Client: A tryptophan sits on a loop of my target, right beside a glutamate, and my nanobody is modelled against it. The target is a fungal deoxycytidine triphosphate deaminase.

Target sequence: MTLPGHALVSRKIINGLVSPSLQVQLFGVDLTLERVLTWTSAGTVDLDNSPPPTNLPPGSYLVEFNETVSVPLDVMGQLFVRSSLFRSGALLSAGVMDAGYTGAVGAMLQVVNPAGLRVYWEARLGQFVFHQMSEPVEGYDGVYQGSTRVG

Starting nanobody: QVQLVETGGGLVQAGGSLRLSCVASGGTFRIRKMGWFRQAPGKERDFVAGIFWSDGRTYYQDSVKGRFTISRDNAKNTVYLQMNSLKPEDTAVYYCKARLEDRNDPNDREDVWGRGTLVTVSS

Predicted complex (target, then binder):
Amino acid sequence: MTLPGHALVSRKIINGLVSPSLQVQLFGVDLTLERVLTWTSAGTVDLDNSPPPTNLPPGSYLVEFNETVSVPLDVMGQLFVRSSLFRSGALLSAGVMDAGYTGAVGAMLQVVNPAGLRVYWEARLGQFVFHQMSEPVEGYDGVYQGSTRVG
Amino acid sequence: QVQLVETGGGLVQAGGSLRLSCVASGGTFRIRKMGWFRQAPGKERDFVAGIFWSDGRTYYQDSVKGRFTISRDNAKNTVYLQMNSLKPEDTAVYYCKARLEDRNDPNDREDVWGRGTLVTVSS
Repeated sequence: MTLPGHALVSRKIINGLVSPSLQVQLFGVDLTLERVLTWTSAGTVDLDNSPPPTNLPPGSYLVEFNETVSVPLDVMGQLFVRSSLFRSGALLSAGVMDAGYTGAVGAMLQVVNPAGLRVYWEARLGQFVFHQMSEPVEGYDGVYQGSTRVG
Repeated sequence: QVQLVETGGGLVQAGGSLRLSCVASGGTFRIRKMGWFRQAPGKERDFVAGIFWSDGRTYYQDSVKGRFTISRDNAKNTVYLQMNSLKPEDTAVYYCKARLEDRNDPNDREDVWGRGTLVTVSS
């Protein structure tokens, strides 16, 4: 069962919204861009980027969002690209948002538009959608610890 | 409870300069970033400039690049906006915003806004 966007906020599954009236959708919550990061070498993340307004050349970037999550043990999430982003020639990829995770949220932004992608301060890049699982998860490392992990 | 207080607004002729200040005081949160937004009559509140607290990296709206400079004083929890070469279209109420995180739970984040300061640029 997909949780409606308002329940994600009222149950504090997604926290730290910048503008709830703009971000809360029928089936999820939009996430807002905080930083765009680049890799300077294998396995090293460079913190240098300037979101609004900046033109990102074609390439791959790690993006961080203003929002955080606190996921119940019976819920899992997925991040979907917003239509305005894929219509601009960019993809957004993320892993599954695990039950029991509390912390920051990130994703990989792939700019495939040969002219690049202009990003803005607090741009809404993706929508988080959460699903009720048929039963809670238990007995695994990290899932039931309630601890914050960097994603 | 964190409070943001803006100062430095006023009336200035086109081509002139103003310097805005915003002081964050009180509270148990740490500042993650601060920025300036503006709202012209009948328009939506719009981003102007921002600065990250940890590394001092700055961001600007295209329309103000080269004219406005955001800076900070870490020790005073203060952000500044130096506005040069002002134009009538810069007329707006300027708001300071701070993104805060809880000292004990850095994933607990929220925004706080100042009350705003009016900038009027006459032709």

Consultant: That is Trp121, numbering sequentially along each chain rather than by an antibody scheme. Every effect here comes from comparing predicted complexes, so structures and outcomes alike are computed, not measured. Each candidate is judged against the baseline, the best design so far.

Client: Is the target predicted to be bound less tightly after Arg109→Asn in CDR3?

Consultant: Yes, far less tightly. Arg109 rests against the target's Thr68, and with asparagine the model finds no reliable way to dock the nanobody. The shorter, neutral side chain may lack the necessary reach, though one lost contact hardly explains so large a drop.

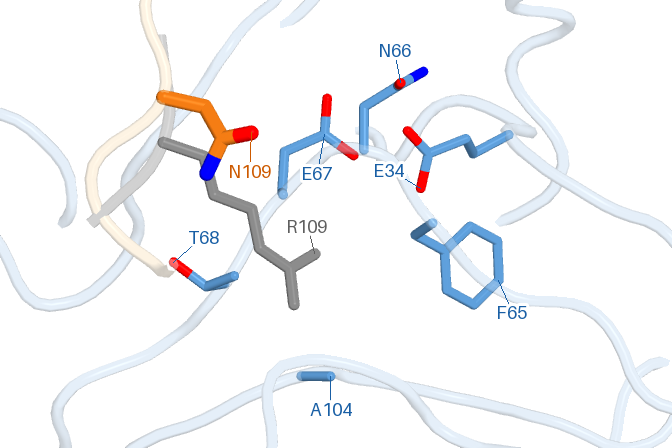
Arg109→Asn near the target's Asn66, Glu67 and Thr68, with the old side chain gray, the new one orange and target residues blue. Only one of the repeated predictions is pictured each time, with dashes for its possible hydrogen bonds; the text goes by what most predictions agree on, which may be fewer bonds.

Client: Which better describes the model of Phe52→Leu in CDR2: a stronger binder than the baseline, or a weaker one?

Consultant: A stronger one, as predicted. Phenylalanine lies against the target's Glu34 and Arg35; leucine keeps both and adds Trp121. The binder's Lys33 loses its salt bridge to Glu34 but presses closer to Glu122, and its Tyr59 picks up Tyr120. A smaller, branched hydrophobe seems to let this patch settle better. Leu52 joins the baseline.

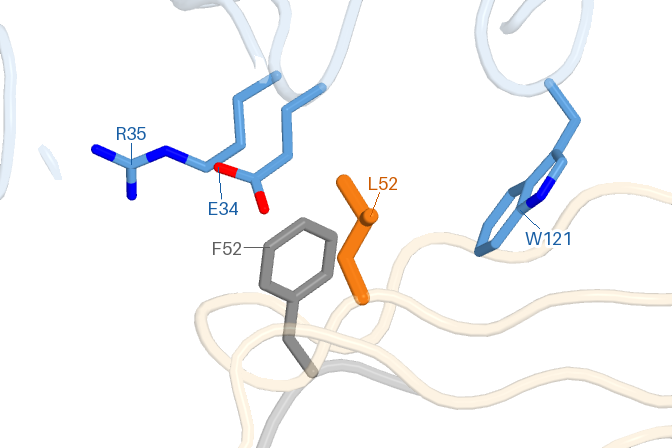
Phe52→Leu beside the target's Glu34, Arg35 and Trp121.

Client: What's the verdict on Leu52→Phe + Arg99→Leu?

Consultant: Very unfavourable, with much weaker predicted binding and no trustworthy pose. Arg99, in CDR3, hydrogen-bonds to the target backbone at Gly16, Leu17 and Asn66, which a leucine side chain cannot do. The starting design docks with Phe52 and differs from this candidate only at position 99, so suspicion falls on losing the arginine.

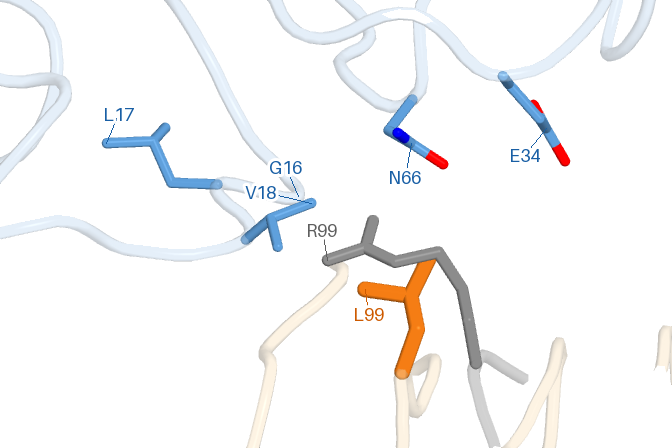
Arg99→Leu near the target's Gly16, Leu17 and Asn66.

Client: Should I expect looser binding after Arg109→Gln?

Consultant: Yes, it is predicted to be looser. In this baseline, Arg109 hydrogen-bonds to the target backbone at Asn66 and Thr148 while leaning on Thr68. Glutamine only grazes Asn66 and Thr68, and the binder's Arg32 loses its salt bridge to Glu64. As with asparagine, a neutral amide appears to be a poor substitute for a long, positive side chain.

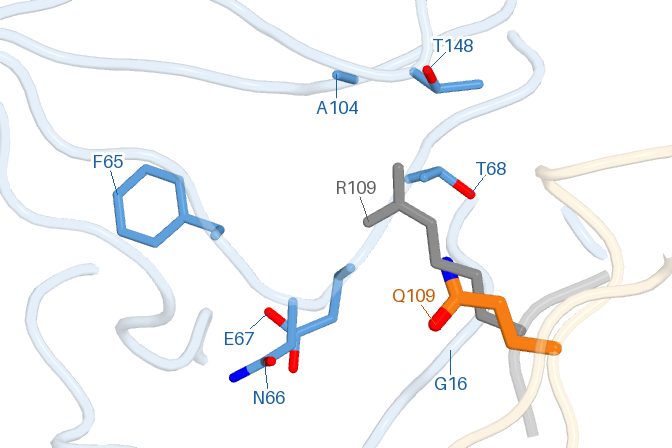
Arg109→Gln among the target's Asn66, Thr68 and Thr148.

Client: Does Met34→His in CDR1 + Asp111→Met in CDR3 come out stronger or weaker?

Consultant: Much weaker in the prediction, which cannot place the nanobody with confidence. Met34 only brushes the target's Trp121, and Asp111 is just within reach of Leu17 and Val18, so the contacts don't explain it. Position 34 usually points into a nanobody's core, where histidine might disturb the fold, but the two changes cannot be separated.

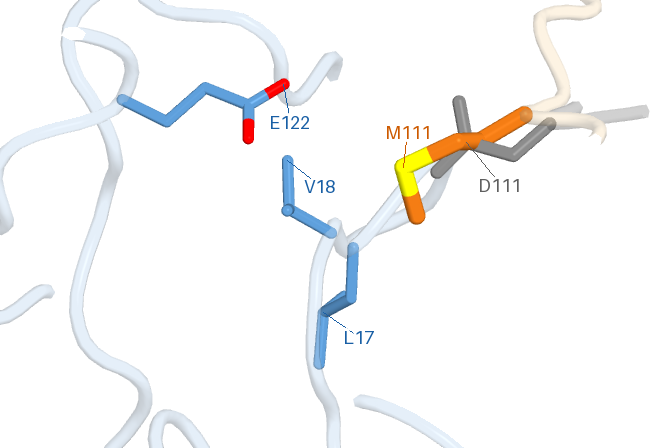
Asp111→Met near the target's Leu17, Val18 and Glu122.

Client: How do you judge Tyr59→Phe in CDR2?

Consultant: Neutral. Predicted binding is about the same. Both rings sit against the target's Thr54, Tyr120 and Trp121, which suggests that the ring does the work and the hydroxyl adds little. The binder's Arg57 slips off Pro52 at no evident cost. The baseline keeps tyrosine.

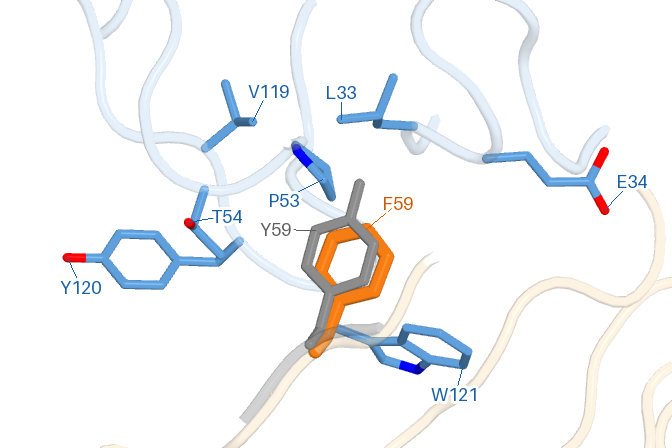
Tyr59→Phe against the target's Thr54, Tyr120 and Trp121.

Client: Does the modelled grip loosen after Arg99→Lys?

Consultant: Yes, predicted binding weakens. Lysine keeps the hydrogen bond to the target's Gly16 backbone and touches Asn66, but the bonds to Leu17 and Asn66 go, as does the bridge from the binder's Arg32 to Glu64. Charge alone seems insufficient: arginine's broad guanidinium group can serve several backbone oxygens at once.

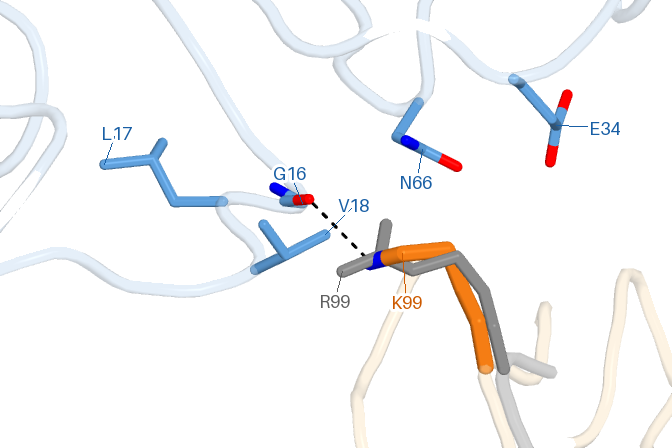
Arg99→Lys beside the target's Gly16, Leu17 and Asn66.

Client: And Arg99→Ser: stronger than the baseline, or weaker?

Consultant: A weaker binder, by the prediction. Serine makes none of arginine's backbone bonds and has only a faint contact with the target's Glu122. The binder's Arg32 also trades its links to Glu64 and Thr148 for one to Asn66. Being polar is apparently no help if the side chain falls short.

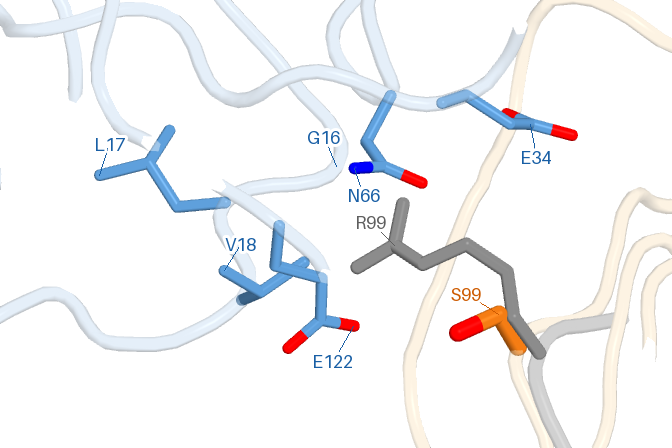
Arg99→Ser with the target's Gly16, Leu17, Asn66 and Glu122.

Client: What's the verdict on Lys33→Gly in CDR1?

Consultant: Strongly unfavourable: predicted binding falls sharply and no dependable pose emerges. Lys33 hydrogen-bonds to the target's Asn66, lies along Trp121 and forms a salt bridge with Glu122. Its carbon chain suits the ring while its charged tip suits the acid. Glycine offers neither, and may also loosen the loop.

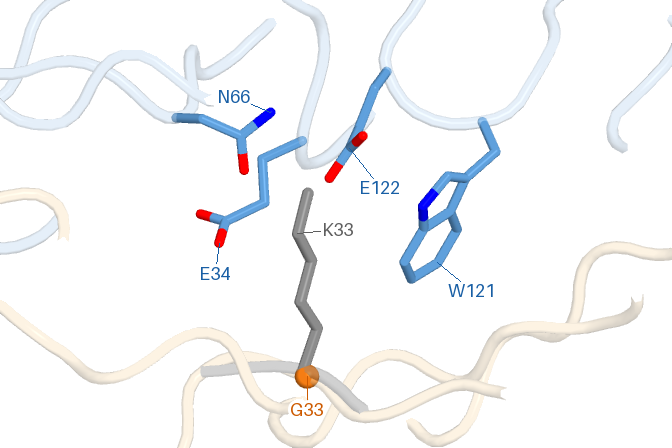
Lys33→Gly, laid onto the baseline pose, near the target's Asn66, Trp121 and Glu122.

Client: Is the target expected to be held less tightly after Lys33→Phe + Leu52→His?

Consultant: Yes, far less in the model, with no convincing docking. Phenylalanine cannot reproduce lysine's polar links to the target's Asn66 and Glu122, and histidine puts a polar ring where leucine fits against Glu34, Arg35 and Trp121. Either could be responsible, although the result agrees with glycine's at position 33.

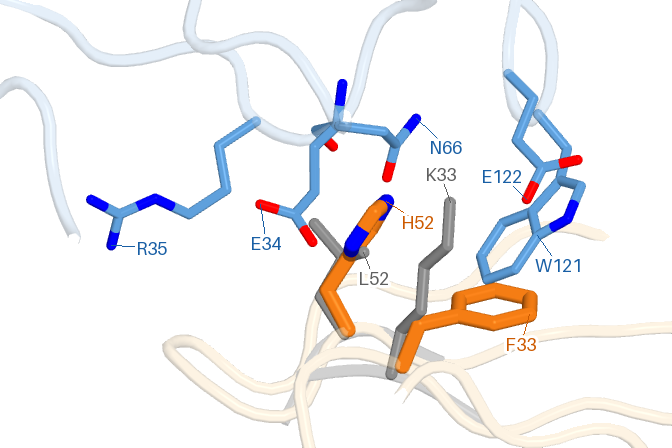
Lys33→Phe + Leu52→His, laid onto the baseline pose, near the target's Glu34, Arg35, Asn66, Trp121 and Glu122.

Client: Which describes Arg109→Lys, a stronger predicted binder or a weaker one?

Consultant: Neither; it is predicted to bind about equivalently. Lysine retains the hydrogen bond to the target's Asn66 backbone, though it gives up Thr148 and Thr68. Set beside asparagine and glutamine, this suggests that length and positive charge are enough at position 109, unlike position 99. Arginine stays in the baseline.

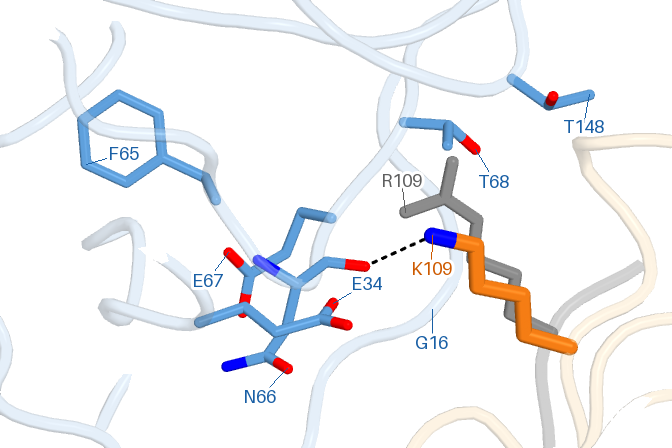
Arg109→Lys near the target's Asn66, Thr68 and Thr148.

Client: Where do you land on Arg57→Ser in CDR2 + Asn107→Leu in CDR3?

Consultant: Favourable: predicted binding improves. Arg57 runs along the target's Pro51, Pro52 and Pro53 and hydrogen-bonds to the Pro52 backbone, whereas serine simply rests on Pro52. Asn107 hydrogen-bonds to Thr68, while leucine nestles against Thr68, Gly103 and Thr148. Threonine methyl groups and a glycine plausibly welcome a hydrophobe, but neither change is tested alone, so the credit is shared. Both enter the baseline.

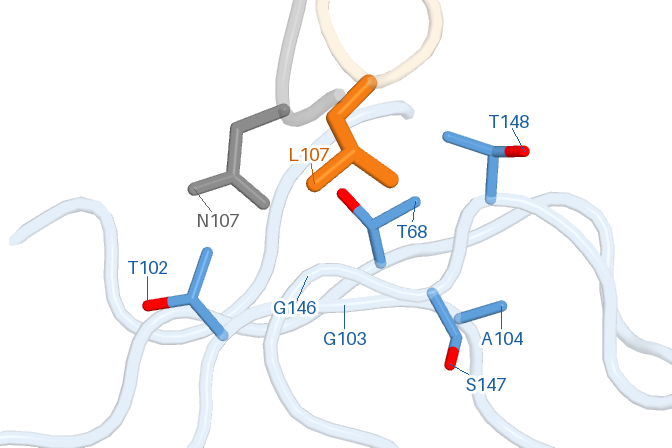
Asn107→Leu against the target's Thr68, Gly103 and Thr148.

Client: Is binding predicted to slacken after Arg32→Pro in CDR1?

Consultant: Yes, the modelled binding is weaker. Arg32 forms a salt bridge with the target's Glu34, despite sitting near the like-charged Arg149. Proline hardly reaches either. Losing the bridge probably outweighs any relief from repulsion, and proline may also constrain the loop.

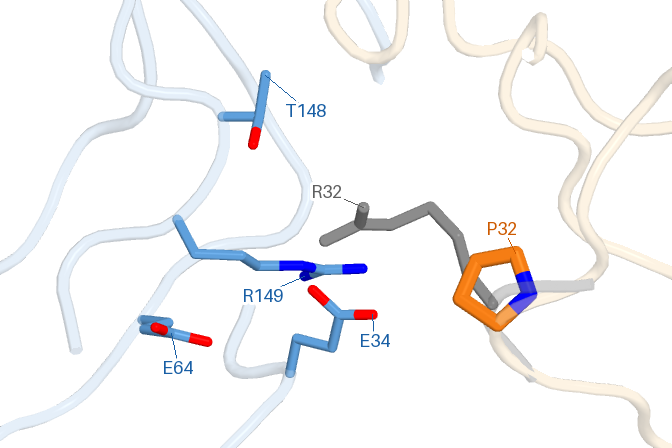
Arg32→Pro near the target's Glu34, Glu64 and Arg149.

Client: Stronger or weaker with Asp55→Asn in CDR2?

Consultant: A stronger binder, the prediction says. Aspartate only skims the target loop from Asn49 to Pro52. Asparagine hydrogen-bonds to the Asn49 backbone and sits against Asn49 and Pro51, while the binder's neighbouring Ser54 gains a backbone hydrogen bond to Asn49. The likely reason is that an amide can donate a hydrogen bond where a carboxylate cannot. Asn55 is carried forward.

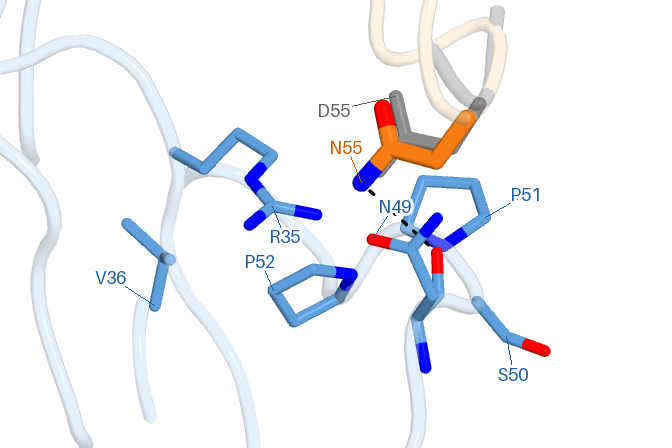
Asp55→Asn beside the target's Asn49, Ser50, Pro51 and Pro52.

Client: What's the verdict on Ile51→Val in CDR2?

Consultant: Neutral, with predicted binding essentially unchanged. Both side chains make only glancing contact with the target's Trp121. The bond from the binder's Ser54 to Asn49 disappears without a clear penalty, so it may contribute little. The baseline keeps isoleucine.

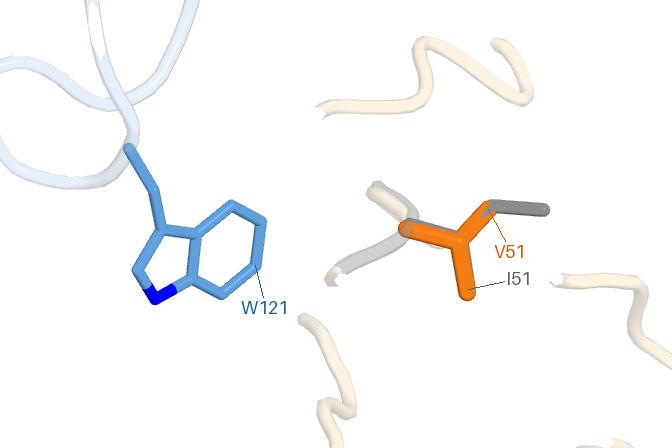
Ile51→Val near the target's Trp121.

Client: Will the modelled hold be less tight after Pro106→Leu in CDR3?

Consultant: No, it is predicted to be about equally tight. Proline and leucine both rest on the target's Thr148, so the extra bulk seems to find nothing more to grip. Proline stays.

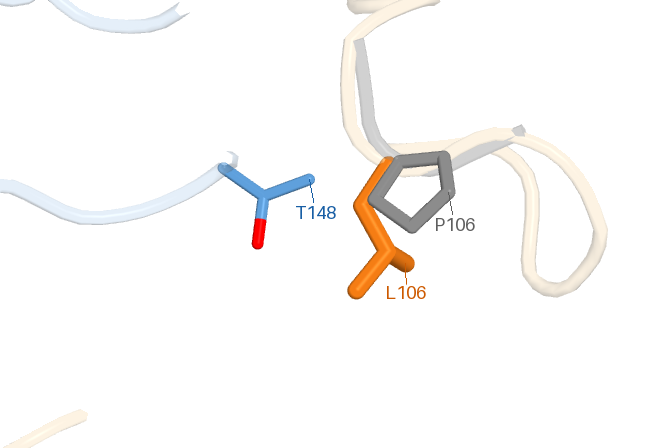
Pro106→Leu against the target's Thr148.

Client: Which design is best overall?

Consultant: The one carrying Phe52→Leu + Asp55→Asn + Arg57→Ser + Asn107→Leu. It is predicted to bind far better than the starting nanobody, with a confidently modelled interface.

Final nanobody: QVQLVETGGGLVQAGGSLRLSCVASGGTFRIRKMGWFRQAPGKERDFVAGILWSNGSTYYQDSVKGRFTISRDNAKNTVYLQMNSLKPEDTAVYYCKARLEDRNDPLDREDVWGRGTLVTVSS

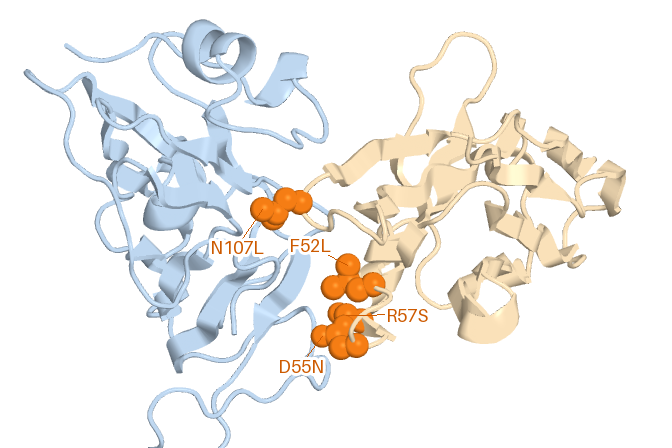
The whole final complex, with the target pale blue, the binder pale orange and the side chains that differ from the start as orange spheres.

Client: So what does this target want from a binder?

Consultant: The predictions favor hydrophobic cover around its Trp121: leucine over phenylalanine at binder position 52 and an aromatic ring at 59, with framework Phe47 alongside. Around that they favor long, positive side chains. Lys33 spans the target's Trp121, Asn66 and Glu122, and Arg32 pairs with Glu34 and Glu64. Position 99 prefers arginine specifically, for the backbone at Gly16, Leu17 and Asn66, while 109 accepts arginine or lysine.

At the edges, they favor asparagine over aspartate at binder position 55, facing the target's Asn49, and Ser57 together with Leu107, the leucine lying on Thr68, Gly103 and Thr148. Binder positions 51 and 106 tolerate the hydrophobic swaps tried. The main thing the predictions warn against is putting short or uncharged side chains at binder positions 32, 33, 99 and 109.